Q: What is the target, and where does the binder sit?

A: It is esterase HI_1161 from Pasteurellaceae. An 85-residue minibinder lies against a patch of its strands and nearby loops. All structures and outcomes here are computed, with no binding measurements behind them.

Q: The target sequence is: MIWKTTPNIQELNALCQNCAVSHLGIEFTDYGTDWLAATLEVNERTTQPFGLLHGGVSAALAETVASAAALLCCKKDQIPVGKELTIQHLKPVKQGKVTAKTQLVAADNVEHIWDITLYNERQDICAISQLVLKVIGK

The starting binder is: DDIEELEELILRLARRAAERGEEDEALSIINRDEEVRDYIKSKFRRAVMYVDDDDDMPKLIIEGDGVTIIVYFDERGEFVIEVER

What holds them together?

A: In the binder's first strand, M49 makes backbone hydrogen bonds with target V105 and A107, and V51 with target A107. The binder's second and third helices and its loops add salt bridges around this pairing.

Q: Binder Y50, in that strand, rests against target I2 and A107. Is Y50F predicted to be better, worse or a tie?

A: A tie, so Y50 stays. Phenylalanine keeps both contacts and adds target L104, suggesting the hydroxyl is dispensable.

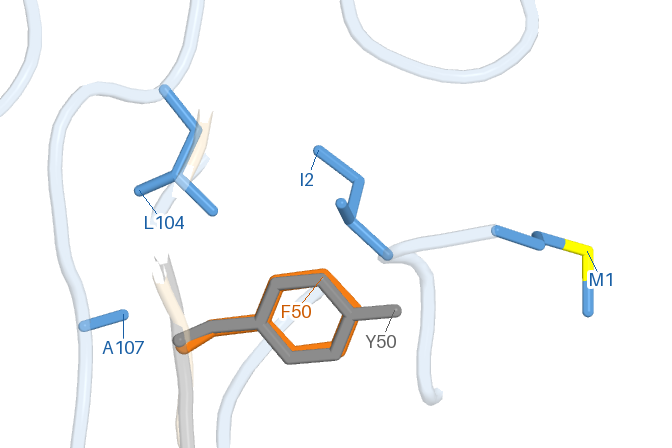
Y50F, with the old side chain gray, the new one orange, and target I2, L104 and A107 blue. In every panel, a dashed line is a polar contact in that particular model; the discussion ignores those that don't recur across predictions.

Q: Binder loop residue D53 forms a salt bridge with target K75. Is D53Q predicted to outperform the starting design?

A: No, it underperforms and is dropped. No reliable pose emerges; losing the charge that attracts the lysine may be the cause.

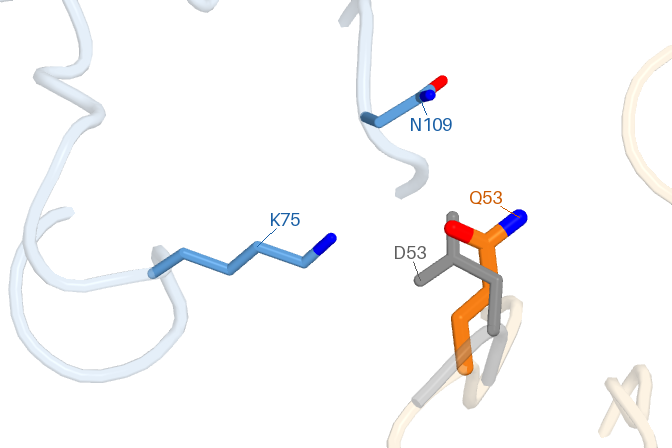
D53Q beside target K75 and N109.

Q: Back to Y50, against target I2 and A107. Briefly, Y50I and predicted binding?

A: It improves greatly, making this the best design so far. I50 trades those contacts for target L104, and binder D53 gains a hydrogen bond to target N109. Phenylalanine also reached L104, so the benefit may lie in isoleucine's compact, strand-favoring shape.

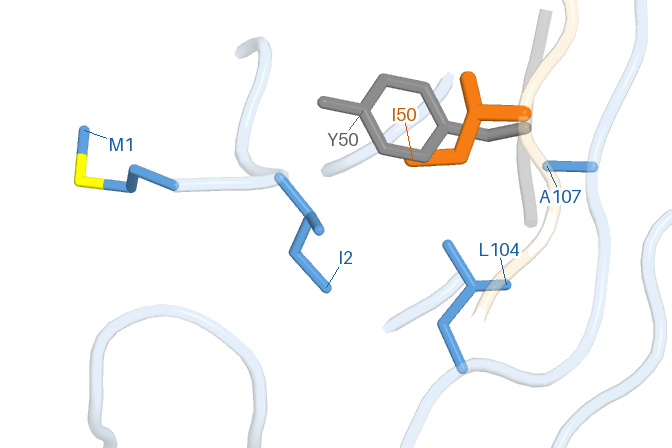
Y50I among target I2, L104 and A107.

Q: Binder I29 has no steady contact, R37 in the third helix touches target I113, and loop residue V48 touches target L104. Are I29L, R37I and V48P together bad news?

A: Yes, predicted binding is far worse. The binder cannot be placed confidently, and no single substitution can be blamed.

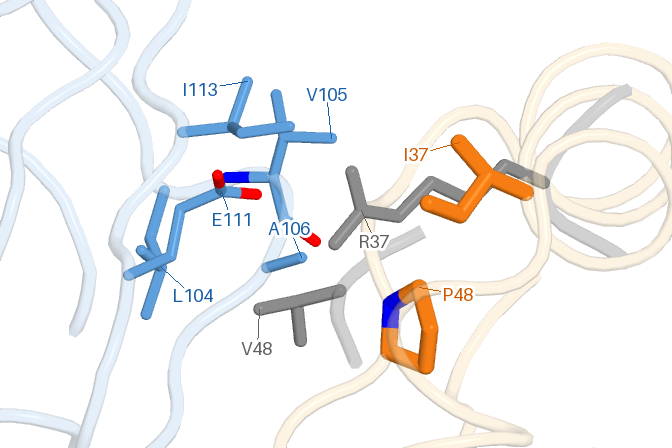
R37I and V48P laid onto the earlier pose, near target L104, V105 and I113.

Q: In the binder's loops, R46 lies against target Q103 and D54 pairs with target K4. R46G with D54E: better, worse or tie?

A: Far worse, by prediction. E54 keeps the salt bridge and touches target K75, while G46 holds no steady contact. Glycine may both remove packing and loosen the loop.

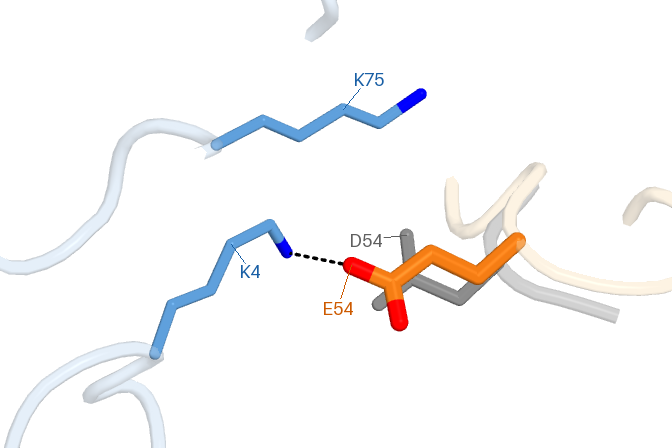
D54E with target K4 and K75.

Q: Binder I50 touches target L104, while V51 bonds to target A107 and rests against D108. Does I50V with V51T outperform the best design so far?

A: No, it is predicted to do far worse, with no dependable pose. Shortening one strand side chain and making its neighbor polar may undermine the pairing.

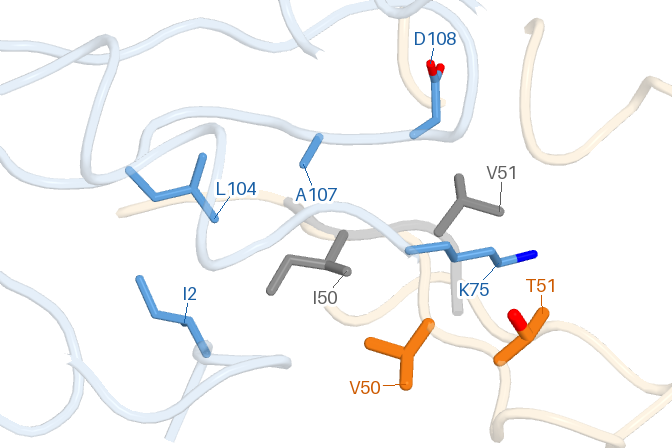
I50V and V51T laid onto the earlier pose, near target L104, A107 and D108.

Q: Binder R37 and R46 touch target I113 and Q103, respectively. What does R37I with R46G do to predicted binding?

A: It impairs it. I37 only grazes target V105 and I113, and G46 loses contact. Binder R32 gains a salt bridge to target E111, and binder K41 gains target V105 and D115, but the bridges to target K75 and K4 disappear. The helices seem to gain at the loops' expense.

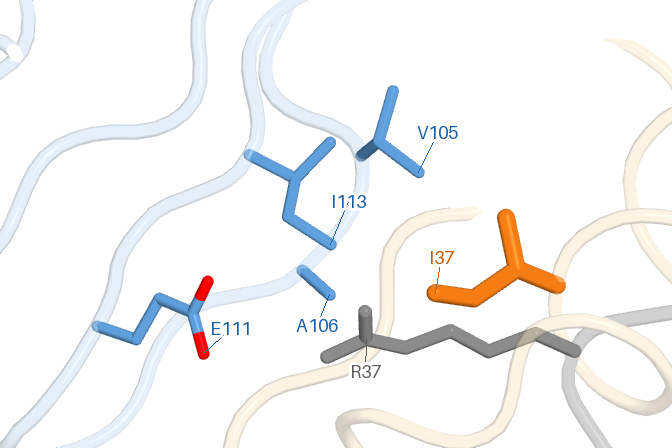
R37I near target V105, E111 and I113.

Q: Is R46G alone, replacing the arginine against target Q103, bad news?

A: Yes, the predicted loss is large. Glycine again has no steady contact, so arginine's packing or its restraint on the loop probably matters. The milder loss with R37I hints that isoleucine partly compensated.

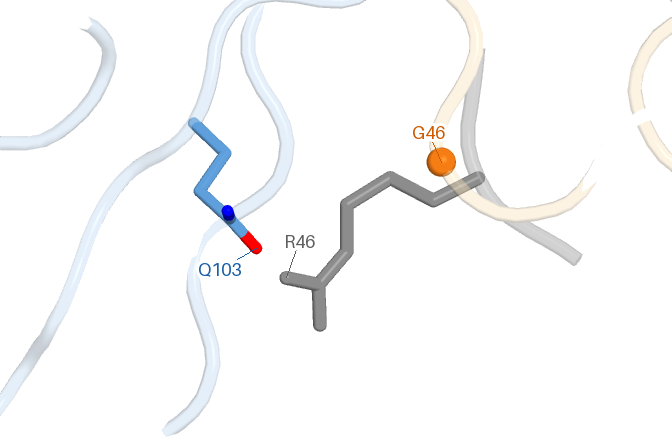
R46G beside target Q103.

Q: Binder M49 pairs with the target strand and touches its A106; D53 engages target K75 and N109. How would you tag M49Y with D53Y: better, worse or tie?

A: Worse in the prediction. Y49 keeps its contacts, but Y53 merely rests against target N109. Binder N31 loses its hydrogen bonds to target A107 and D108, and R37 leaves target I113. As with D53Q, the lost charge may contribute.

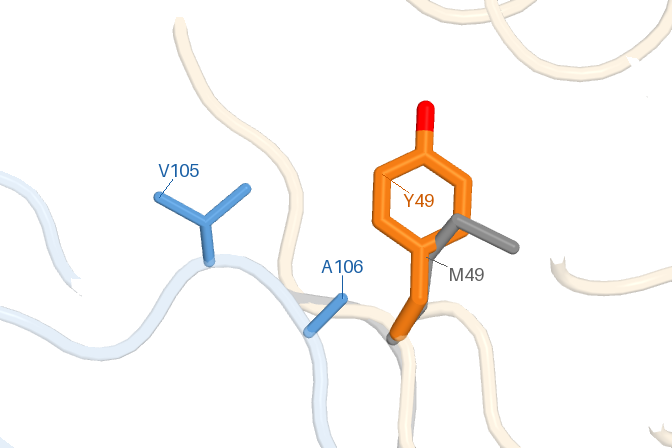
M49Y with target V105 and A106.

Q: Binder S28, in the second helix, grazes target D108. Does S28N beat the best design so far?

A: No, predicted performance is on par, so S28 stays. N28 only brushes target D108 and N109, probably too lightly to matter. Binder I50 gains target I2, while R37 loses target I113.

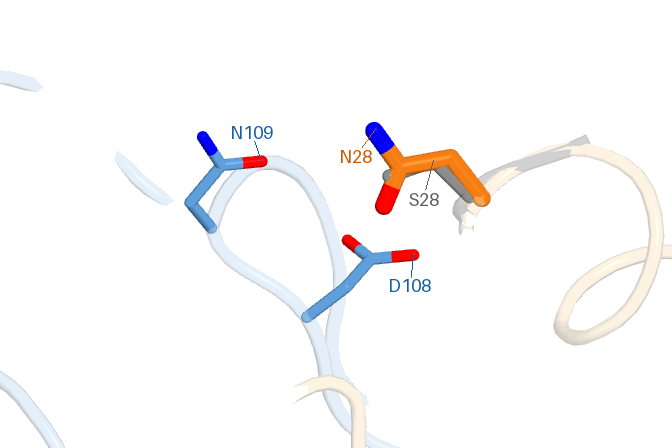
S28N near target D108 and N109.

Q: Binder N31 hydrogen-bonds to target A107 and D108, S42 has no steady contact, and V48 touches target L104. Briefly, the combination of N31V, S42R and V48P?

A: It greatly impairs predicted binding and leaves the pose uncertain. Valine cannot make asparagine's side-chain hydrogen bonds, which is one possible cause.

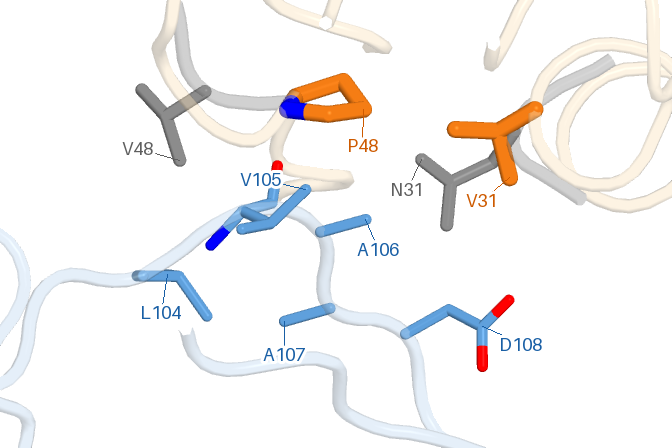
N31V and V48P laid onto the earlier pose, along target L104 through D108.

Q: Binder L11 and R45 have no steady contacts, and R37 touches target I113. Is combining L11R, R37I and R45N bad news?

A: No, it is good news for predicted binding, and all three join Y50I in the best design so far. R11 and N45 still lack steady contacts, and I37 grazes target V105 and I113. Binder R32 gains a salt bridge to target E111 and K41 settles against target V105, though D53 loses target K75. Removing R37 may make room for those positive neighbors, but the credit cannot be separated.

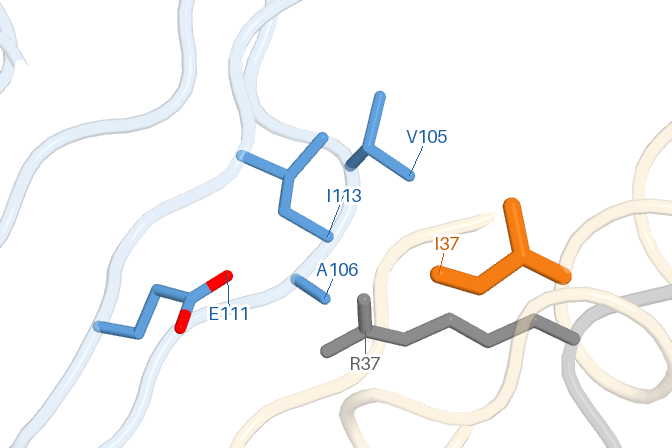
R37I with target V105, A106, E111 and I113.

Q: Binder N31 bonds to target A107's backbone, K41 touches target V105 and pairs with D115, and D53 bonds to target N109. N31V, K41S and D53S together: better, worse or tie?

A: Predicted worse. V31 rests against target A106 and D108, S41 loses contact, and S53 only skims target N109. Binder S28 gains a hydrogen bond to target D108, apparently too little to replace the lost polar interactions.

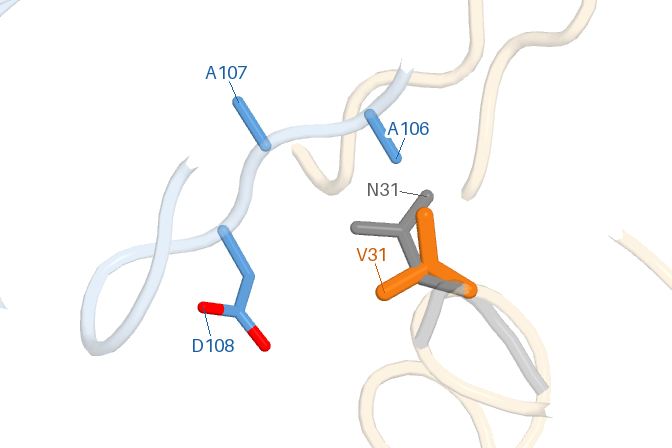
N31V beside target A106, A107 and D108.

Q: Binder I10, in the first helix, has no steady contact, and V48 touches target L104. Does I10L with V48P outperform the best design so far?

A: Yes, it is predicted to, and both are kept. L10 has no steady contact either, while P48 lies against target I2 and L104. Binder I50 also reaches target I2, and R46 switches its salt bridge from target D34 to D115. Proline may shape the loop favorably here; the earlier losing variants carried it with different companions.

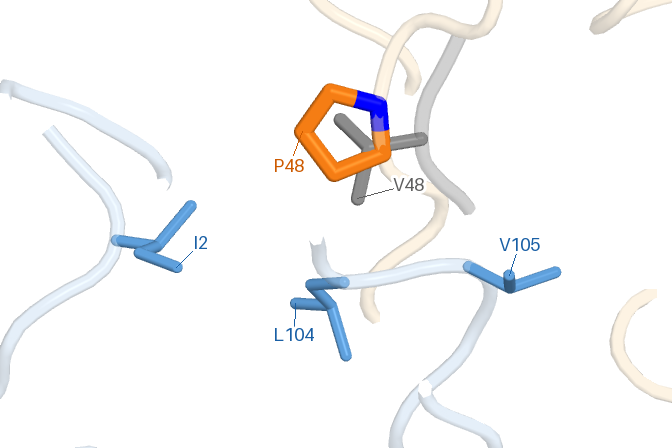
V48P among target I2, L104 and V105.

Q: Binder R32 now pairs with target D108 and E111, I37 touches target V105, and D54 pairs with target K75. What do R32K, I37V and D54Y together do to predicted binding?

A: They impair it greatly, leaving no trustworthy pose. Lysine may bridge two acids less well, valine has less reach, and tyrosine lacks the charge; any could contribute.

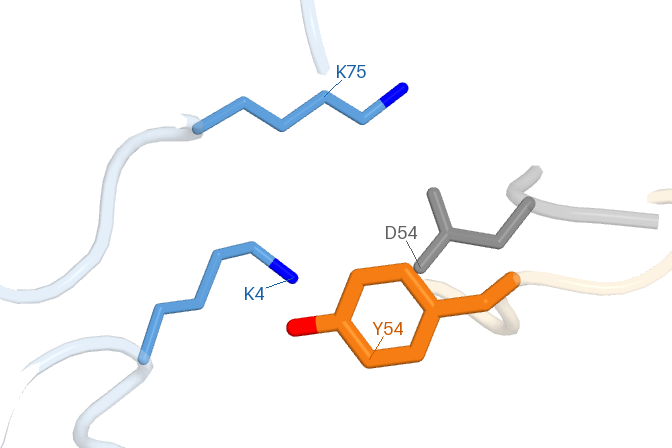
D54Y laid onto the earlier pose, near target K4 and K75.

Q: Binder K41 contacts target V105 and D115, while V51 bonds to target A107 and touches D108. Is K41R with V51A bad news?

A: Yes, predicted binding is far worse, and the placement is uncertain. Alanine offers less packing and favors strands less, while arginine may fit poorly despite keeping the charge. Neither is tested alone.

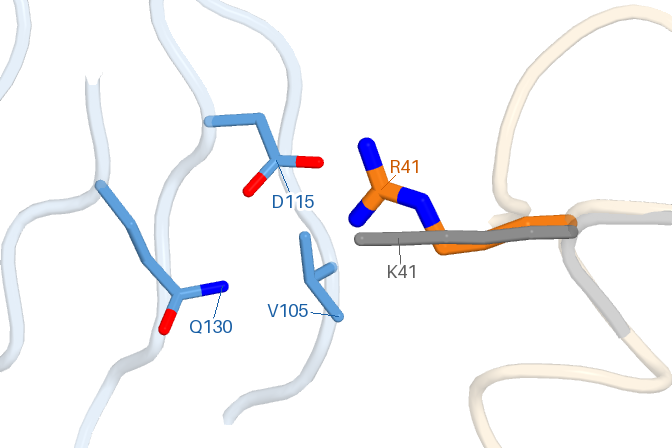
K41R laid onto the earlier pose, near target V105, D115 and Q130.

Q: Which design is best overall?

A: The one carrying I10L, L11R, R37I, R45N, V48P and Y50I. It is predicted to bind far better than the start, with a confidently modelled interface.

Its sequence is: DDIEELEELLRRLARRAAERGEEDEALSIINRDEEVIDYIKSKFNRAPMIVDDDDDMPKLIIEGDGVTIIVYFDERGEFVIEVER

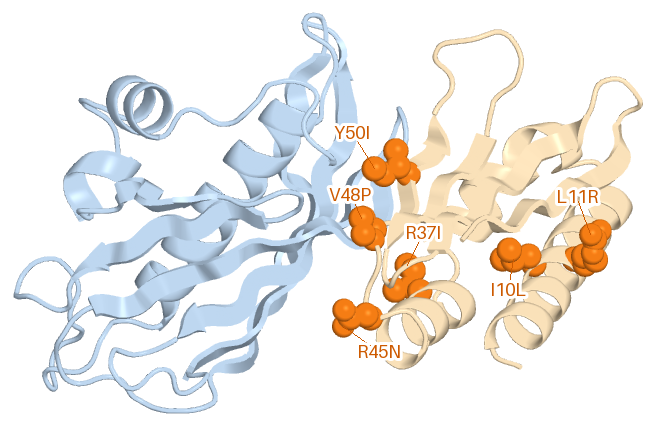
The final complex, with the target pale blue, the binder pale orange, and side chains that differ from the start as orange spheres.

Q: What does this target want from a binder?

A: The predictions favor backbone pairing from binder positions 49 and 51 to target V105 and A107, with compact nonpolar side chains nearby. Binder I50, the clearest single gain, joins P48 against target I2 and L104, while I37 meets target V105.

Around that core, they favor matching charges and hydrogen bonds: binder R32 for target D108 and E111, K41 and R46 for target D115, N31 for target A107's backbone, and aspartates at 53 and 54 for target N109 and K75.

They disfavor glycine at 46 and glutamine at 53. Variants that alter V51, K41 or N31 also lose, though that evidence comes only from combined substitutions.